Mutating a nanobody against a Roadblock/LAMTOR2 domain protein from Nitrosotalea

The target, a Roadblock/LAMTOR2 domain-containing protein from Nitrosotalea or possibly one domain of it, had this sequence: MSIIHDNYFEFDILCNDIANLDNDVEFVAVLNHKGRVIETKARENGIDKILTMQKKEMFFMQCVLQISMNRDHDDEFGKVKSSILERERSTTLLFEFFNYVILVVSRPGLNPIQLKNSIMEKMNNIKKADLVC

The starting binder was a 116-residue nanobody: QVQLQESGGGLVQAGGSLRLSCAASGNISRISYMGWYRQAPGKEREFVAGITSRATSYADSVKGRFTISRDNAKNTVYLQMNSLKPEDTAVYYCAANEKNVIDQYWGQGTQVTVSS

Computed backbone of the complex, before any changes:
Amino acid sequence: MSIIHDNYFEFDILCNDIANLDNDVEFVAVLNHKGRVIETKARENGIDKILTMQKKEMFFMQCVLQISMNRDHDDEFGKVKSSILERERSTTLLFEFFNYVILVVSRPGLNPIQLKNSIMEKMNNIKKADLVC
Amino acid sequence: QVQLQESGGGLVQAGGSLRLSCAASGNISRISYMGWYRQAPGKEREFVAGITSRATSYADSVKGRFTISRDNAKNTVYLQMNSLKPEDTAVYYCAANEKNVIDQYWGQGTQVTVSS
């Protein structure tokens, strides 16, 4: 398995591609395994503006930890493809991408399965191109 | 403020080619992404192609037929459209994003019509 570094992936184009999938996408981020933001895109007056920096950092770490803890059962169930948490005022989607976590927050009422499938397609296209190069 | 001006639309027969241009002006120093979108009658606006300083991206329906490129000296992005099909008929819009921002500046659109 190849080791992939931040500057090898075009994460800014990936985040834009994901945001372009639907007008209800409010926030996109790529997080490393320690919860550090590698790339992020947000609406100017969106949901990320209601969080303090401390709460954002806690939220990011919680997202990364969720993925990490679920790996404990990879031998029984295989790797995590996606995680979807629907809340009254938002939907959070998480994806494992190599050693990164892709975080997407949208408004409620989207079809989250359709959005999840579209995001995974964008992720797969970047993965194939990077590995061939 | 950022202003975007599209040009190059028109009527073309199926199998033909067109090149769209989008010139950006104004306070463009924070622009990190530019892209093309299209809207056919009765449909929602959809992504066509996007470009940053490091990469390009395409919708599956246009991959291999359309090419996005950028002339930094002219602050202009192009969409070369080859092997055009009637289903490519739409108003094509240019959009731009500031770094780290999802919200976009938009051009007025240019009509592309592909006849059989």
């Amino acid at each position: 398995m190849s080791i992939i570094h931040d500057n090898y992936f075009e994460f800014d184009i990936l985040c834009n591609d994901i945001a372009n999938l639907d007008n209800d996408v409010e926030f996109v981020a790529v997080l490393n395994h320690k919860g550090r933001v590698i790339e992020t895109k947000a609406r100017e007056n969106g949901i990320d503006k209601i969080l303090t920096m401390q709460k954002k950092e806690m939220f990011f770490m919680q997202c990364v930890l969720q993925i990490s803890m679920n790996r404990d059962h990879d031998d029984e169930f295989g790797k995590v493809k996606s995680s979807i948490l629907e809340r009254e005022r938002s939907t959070t989607l998480l994806f494992e991408f190599f050693n990164y976590v892709i975080l997407v927050v949208s408004r409620p009422g989207l079809n989250p399965i359709q959005l999840k499938n579209s995001i995974m397609e964008k992720m797969n296209n970047i993965k194939k191109a990077d590995l061939v190069c | 403020q950022v202003q975007l001006q599209e040009s190059g639309g028109g009527l073309v027969q199926a199998g033909g080619s067109l090149r769209l241009s989008c010139a950006a002006s104004g306070n463009i120093s924070r622009i990190s992404y530019m892209g093309w979108y299209r809207q056919a009658p009765g449909k929602e606006r959809e992504f066509v192609a996007g470009i940053t300083s490091r990469a390009t991206s395409y919708a599956d329906s246009v991959k291999g037929r359309f090419t996005i490129s950028r002339d930094n000296a002219k602050n202009t992005v192009y969409l070369q459209m080859n092997s055009l099909k009637p289903e490519d008929t739409a108003v094509y819009y240019c959009a731009a994003n500031e770094k780290n921002v999802i919200d976009q500046y938009w051009g007025q659109g240019t009509q592309v019509t592909v006849s059989s």

The site on the target comprised helical residues (Asp12, Ile13, Asn16, Asp17, Ala19, Asn20, Glu121), strand residues (Glu26, Phe27, Thr40, Lys41, Ala42) and loop residues (Glu10, Val25, Arg43, Glu44, Ala129). Numbering is sequential along each chain and follows no antibody scheme. Every structure and outcome here was computed, and nothing was measured in a laboratory. All mutations were in the nanobody, and each mutant was compared with the parent sequence, meaning the best design so far. At the outset, the model could not place the nanobody on the target with confidence.

The first mutant combined T56I in CDR2 with V101I and I102M in CDR3, and predicted binding was essentially unchanged. All three new side chains were hydrophobic, but the nanobody still had no reliable pose from which to read contacts. The parent sequence was kept.

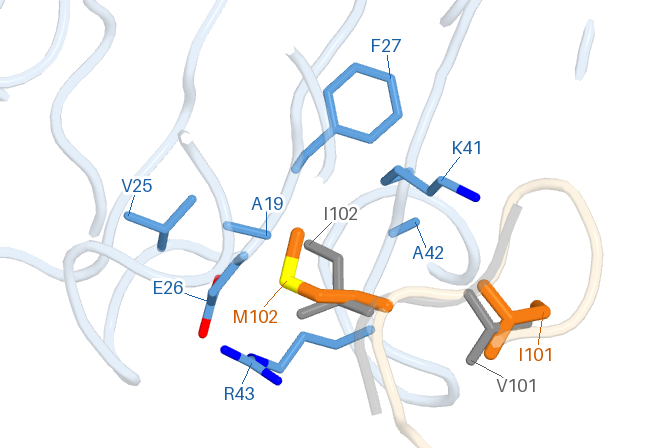
I102M and V101I near target Ala19, Val25 and Lys41 to Arg43, with old side chains gray, new ones orange and target residues blue. Throughout, dashed lines are the polar contacts of just the one model drawn; a bond that most other predictions lack is treated as absent in the text.

Y33F in CDR1, together with R54Y in CDR2 and V101I, was disfavored by the calculation. The mutant gave up a hydroxyl group and a positive charge. With neither sequence confidently docked, no contact could explain the decline, and the mutations were dropped.

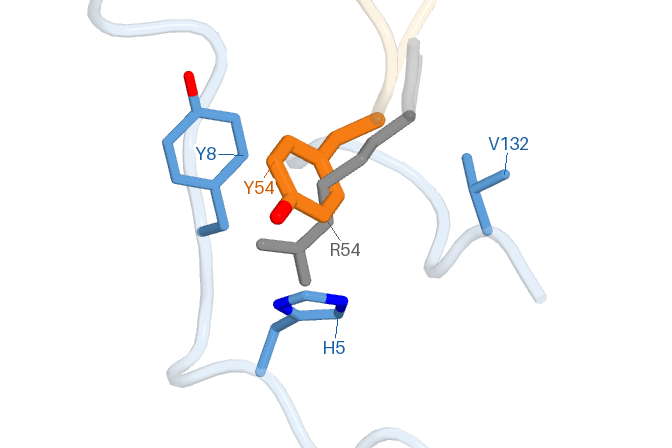
R54Y near target His5, Tyr8 and Val132, with the old binder laid onto the new pose.

With Q104K, in CDR3, predicted binding was improved. A credible pose now emerged, in which Lys104 formed a hydrogen bond with target Asn20. Lysine carries a hydrogen bond donor on a long, flexible arm, and its positive charge may also have suited a site rich in acidic residues. This mutant became the parent sequence.

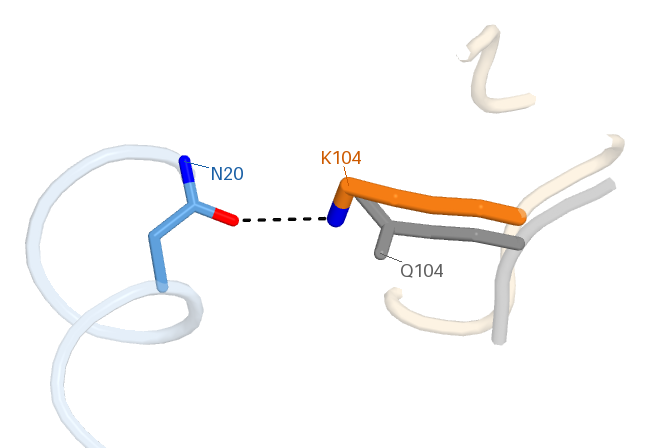
Q104K beside target Asn20.

The CDR2 mutant T52N came out behind in the prediction. Thr52 had rested against target Ile13, whereas the mutant could not be placed reliably. Asparagine is more polar and lacks the methyl group of threonine, so it probably made a poorer neighbor for this hydrophobic side chain. Thr52 was retained.

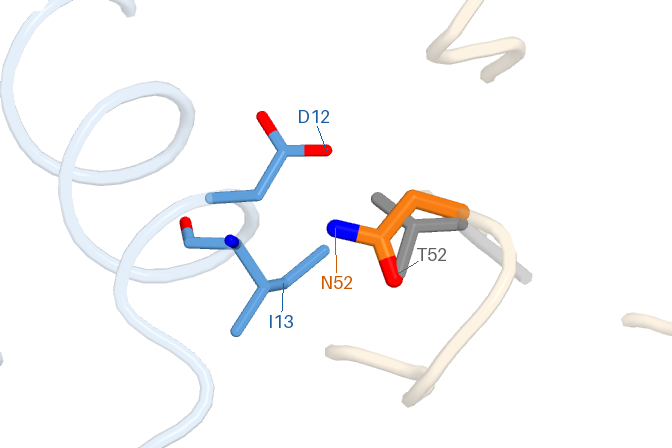
T52N near target Asp12 and Ile13, with the mutant laid onto the parent's pose.

The pair S53R in CDR2 and V101S in CDR3 was favored by the calculation. Position 53 made no consistent target contact as either residue. Val101 had lain against target Glu44, while the smaller Ser101 only grazed target Lys41 and Ala42. Elsewhere, Ser32 in CDR1 gained a hydrogen bond to target Lys41. That bond may have helped, but the two mutations could not be credited separately. Both entered the parent sequence.

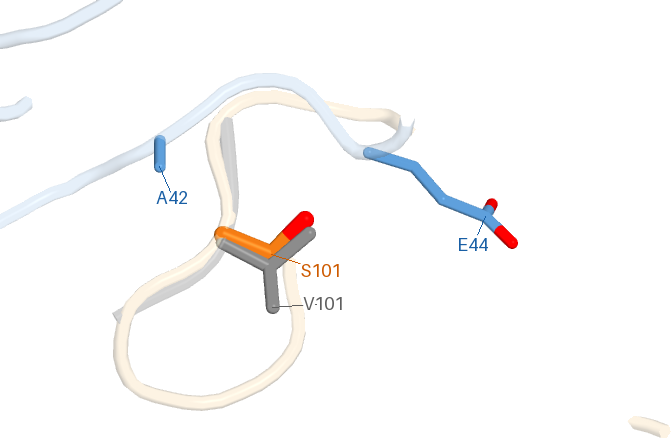
V101S near target Ala42 and Glu44.

E98D, in CDR3, left predicted binding about where it was. Glutamate and aspartate each made only marginal contact with target Lys41, so shortening the side chain while keeping its charge apparently cost little. Glu98 stayed.

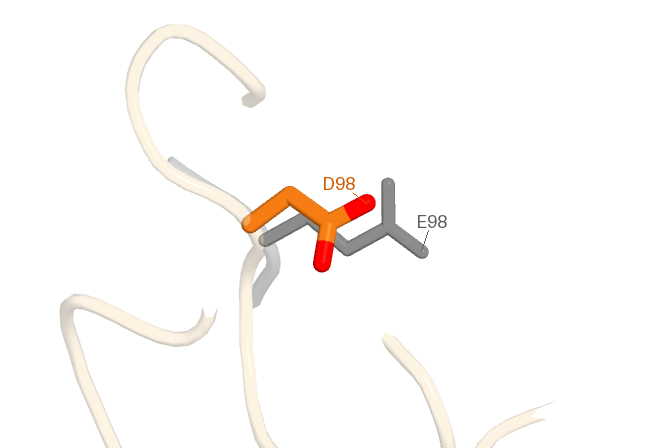
E98D, with no target residue close enough to be drawn.

The CDR3 mutant D103S was expected to be a much weaker binder. Asp103 had packed against target Arg43 and Glu44, forming a salt bridge with the first and a hydrogen bond to the backbone of the second. Serine kept only the hydrogen bond, and neighboring Ile102 lost contact with target Val25. The salt bridge and packing seemed to outweigh any repulsion between Asp103 and target Glu44, and the aspartate was kept.

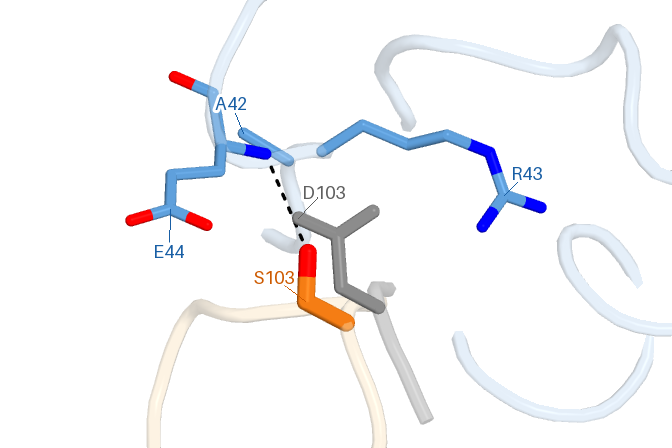
D103S beside target Ala42, Arg43 and Glu44.

Predicted binding was reduced by N100L, also in CDR3. The main-chain hydrogen bond to target Ala42 survived, as such bonds do not directly involve the side chain. However, leucine did not reproduce the packing of Asn100 against target Thr40. A larger, hydrophobic group apparently fitted this spot less well, and it was not adopted.

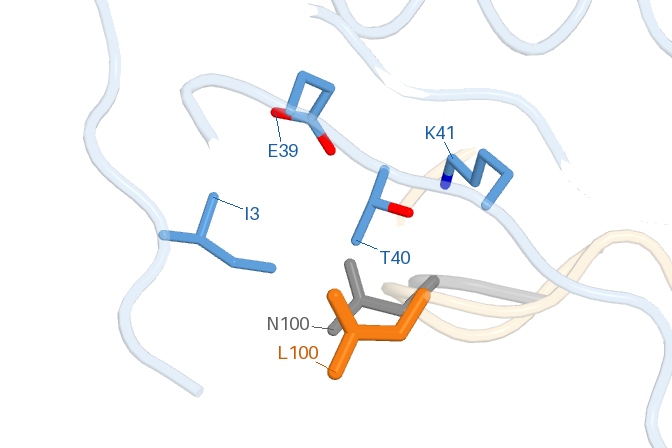
N100L near target Ile3, Glu39, Thr40 and Lys41.

I51V in CDR2 came out level with the parent sequence in the prediction. Both residues merely brushed target Ile13, which suggested that the deleted carbon contributed little to the interface. Ile51 remained in place.

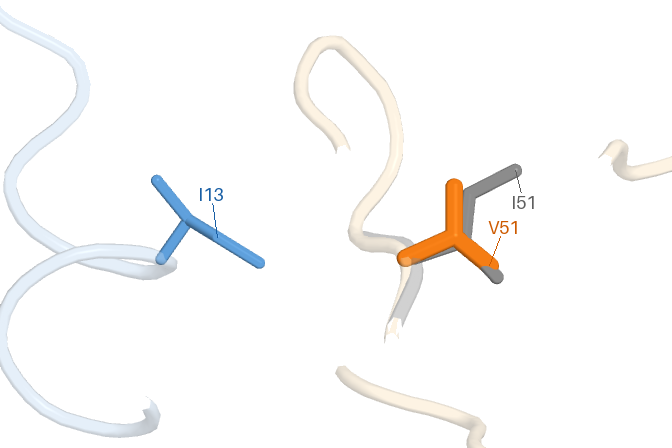
I51V near target Ile13.

For S101Y, predicted binding was also unchanged. The tyrosine reached across to lie against target Glu44, while Asp103 of the nanobody lost its own packing on that residue. One contact seemed to have been traded for another, and Ser101 was kept.

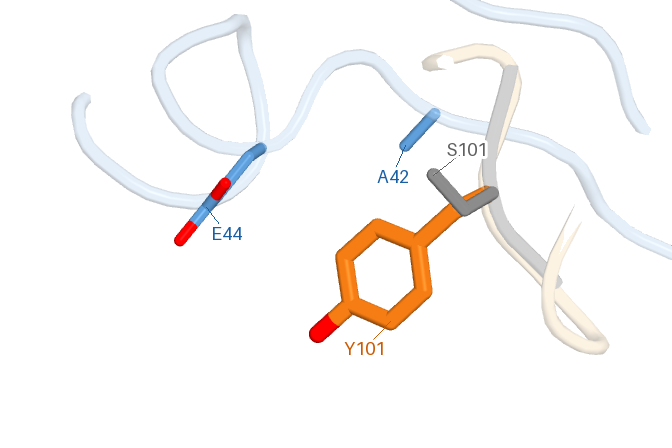
S101Y near target Ala42 and Glu44.

The triple mutant Y33L, S101G and D103Q was strongly disfavored by the calculation and had no dependable pose. In the parent sequence, Tyr33 lay against target Ile13 and Asn16 and hydrogen bonded to target Asn20, a bond that a leucine side chain cannot make. Glutamine removed the charge that paired with target Arg43, and glycine probably loosened CDR3 at a position of slight contact. The earlier D103S result made the lost charge a likely contributor, but blame could not be apportioned. None of the three was kept.

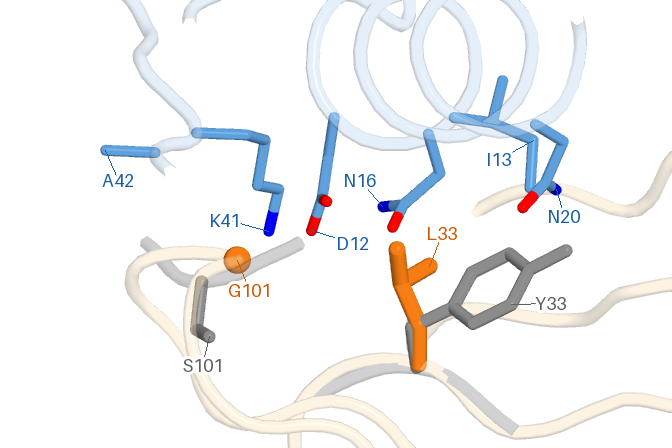
Y33L and S101G near target Ile13, Asn16, Asn20, Lys41 and Ala42, with the mutant laid onto the parent's pose.

Combining Y33T, A55Y and I102Y gave a mutant that came out far behind in the prediction. Ala55 in CDR2 had fitted against target Glu10 and Ile13. Ile102 had nestled among target Ala19, Val25, Glu26, Lys41, Ala42 and Arg43, with a main-chain hydrogen bond to Ala42. Tyrosine may have been too bulky at either position, and threonine was probably too short to replace the ring of Tyr33. The model could no longer settle on a pose, and the set was discarded.

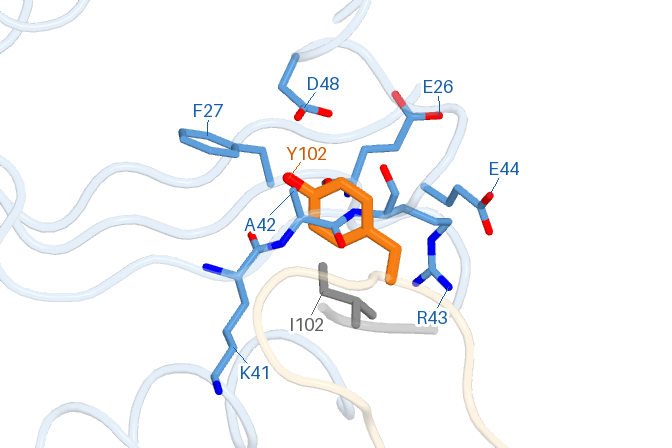
I102Y near target Glu26, Phe27 and Lys41 to Glu44, with the mutant laid onto the parent's pose.

With T56S, S57R and S101T together, predicted binding was greatly reduced. Thr56 and Ser101 had touched the target only lightly, but Ser57 in CDR2 had packed against target Ile13 and hydrogen bonded to target Asp17. Although arginine complements aspartate in charge, it may have been too long for a space that suited serine. That remained a guess, since three residues changed and the mutant's placement was uncertain. The parent sequence stood.

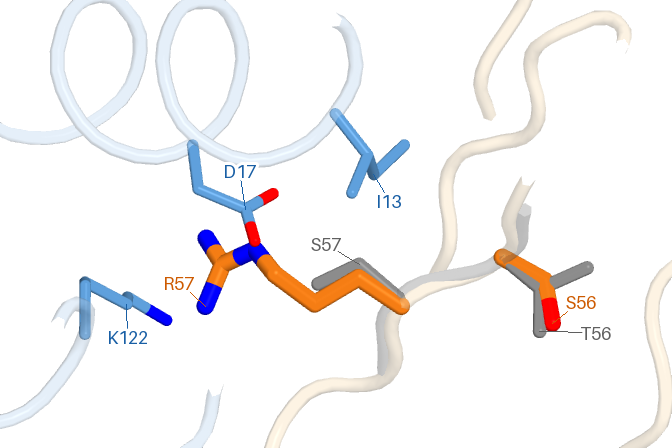
S57R and T56S near target Ile13, Asp17 and Lys122, with the mutant laid onto the parent's pose.

The single mutation R54V was heavily disfavored by the calculation. Valine still touched target Glu10 but could not form the salt bridge that Arg54 had made with it. A new contact between framework Phe47 and target Asn20 did not compensate. The result pointed to the value of a long, positive side chain at this acidic edge, and Arg54 was retained.

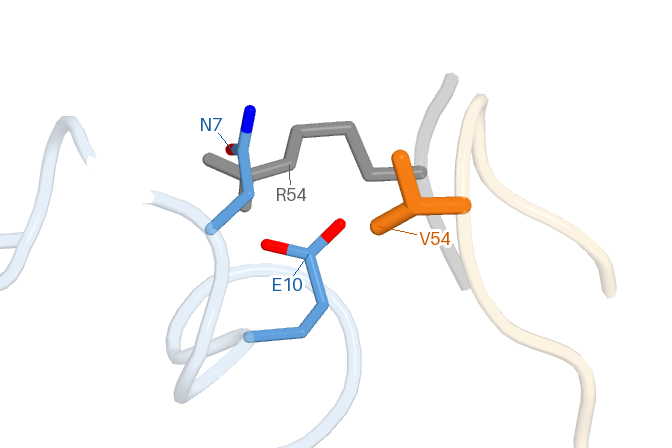
R54V near target Asn7 and Glu10.

A mutant carrying A55G and S101R was expected to be a weaker binder. Glycine barely reached target Glu10 and Ile13, and nearby Ser57 lost its packing on Ile13. Arg101 skimmed target Lys41 to Glu44 and Asp48 without a firm interaction. Although Thr52 gained a hydrogen bond to target Asp12, the looser fit around Ile13 may have mattered more. The two mutations were not separated, and neither was kept.

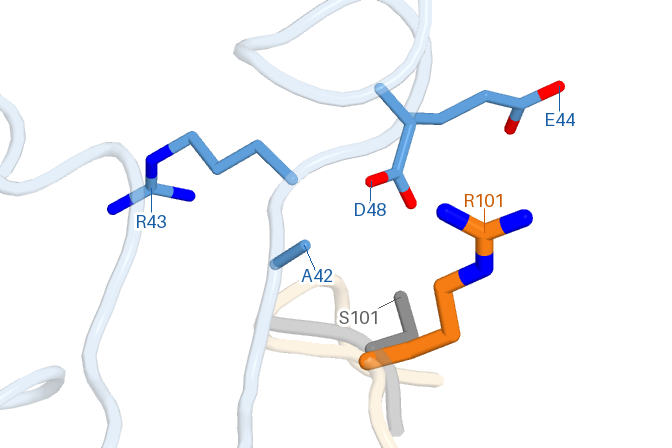
S101R near target Ala42, Arg43, Glu44 and Asp48.

I102V came out far behind in the prediction. Valine is only one carbon smaller than isoleucine, yet the mutant could not be docked with confidence. Ile102 presumably needed its full length to fill the pocket around target Ala19 and Val25, and it was retained. The same substitution had been neutral at position 51, which hardly touched the target.

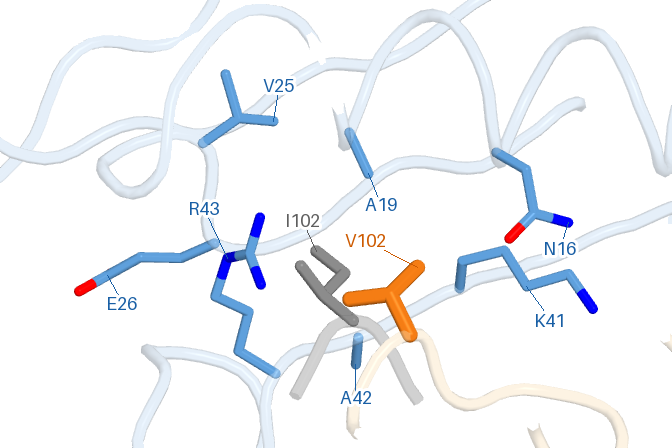
I102V among target Asn16, Ala19, Val25, Glu26 and Lys41 to Arg43.

Predicted binding was improved when I28T and S32D in CDR1 were combined with I51M in CDR2. Position 28 had no lasting target contact before or after, and Met51 grazed target Ile13 as isoleucine had. Asp32 turned the hydrogen bond with target Lys41 into a salt bridge. The backbones of Glu98 and Ser101 also gained hydrogen bonds to that lysine, and Thr52 gained one to target Asp12. Arg54 lost its salt bridge with target Glu10 but paired with target Asp12 instead. The new charge at position 32 was a plausible cause of the gain, though it was never tested alone. All three mutations joined the parent sequence.

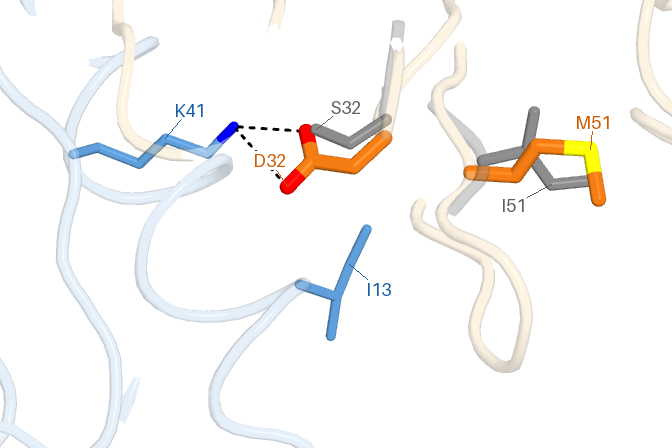
S32D and I51M with target Lys41 and Ile13.

The reversion K104Q was strongly disfavored by the calculation. Lys104 had still been hydrogen bonded to target Asn20, and with glutamine the pose became unreliable again. Since glutamine can also donate hydrogen bonds, the reach or charge of lysine was probably what mattered. Lys104 was kept.

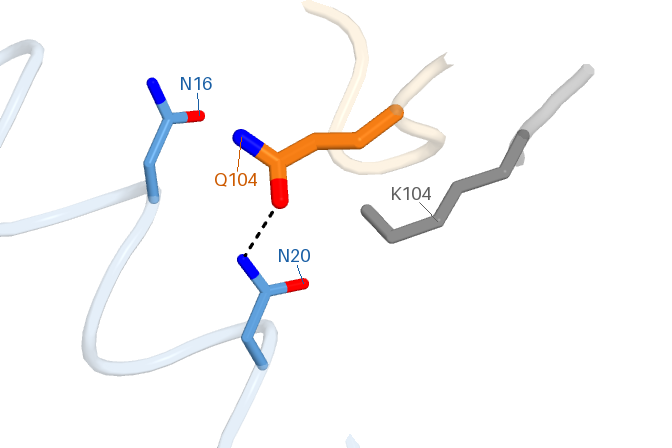
K104Q near target Asn16 and Asn20.

The best design overall carried I28T, S32D, I51M, S53R, V101S and Q104K. It came out far ahead of the starting nanobody in the prediction, although its interface was modelled with only moderate confidence. Its sequence was: QVQLQESGGGLVQAGGSLRLSCAASGNTSRIDYMGWYRQAPGKEREFVAGMTRRATSYADSVKGRFTISRDNAKNTVYLQMNSLKPEDTAVYYCAANEKNSIDKYWGQGTQVTVSS

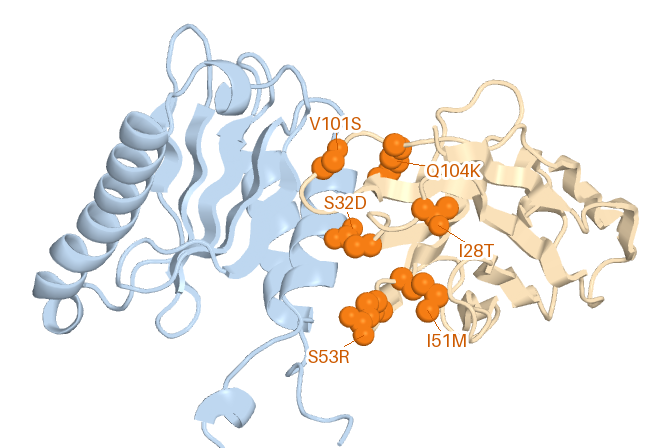
The final complex, with the target pale blue, the nanobody pale orange and side chains that differ from the start shown as orange spheres.

Along the target's strand and loop from Thr40 to Glu44, the predictions favored a closely fitted CDR3. They called for isoleucine at nanobody position 102, aspartate at 103 to pair with target Arg43, and asparagine at 100 against target Thr40, with main-chain hydrogen bonds to target Ala42. Aspartate at 32 complemented target Lys41, although its support came from a combined mutant.

On the helical side, the predictions favored lysine at nanobody position 104 facing target Asn20, arginine at 54 beside target Glu10 and Asp12, and threonine at 52 against target Ile13. Tyr33, Ala55 and Ser57 also packed around that isoleucine, but were changed only in combinations. Nanobody Tyr37 and Asn97 added hydrogen bonds to target Asn20 and Asn16, respectively, while nanobody Asp60 sat near the like charge of target Glu121; none of these three was varied. Positions 51, 98 and 101 tolerated some substitution. On this evidence, the changes to avoid were removing the charge at 54, 103 or 104, shortening Ile102, placing leucine at 100 or asparagine at 52 and, less certainly, disturbing the other residues packed around target Ile13.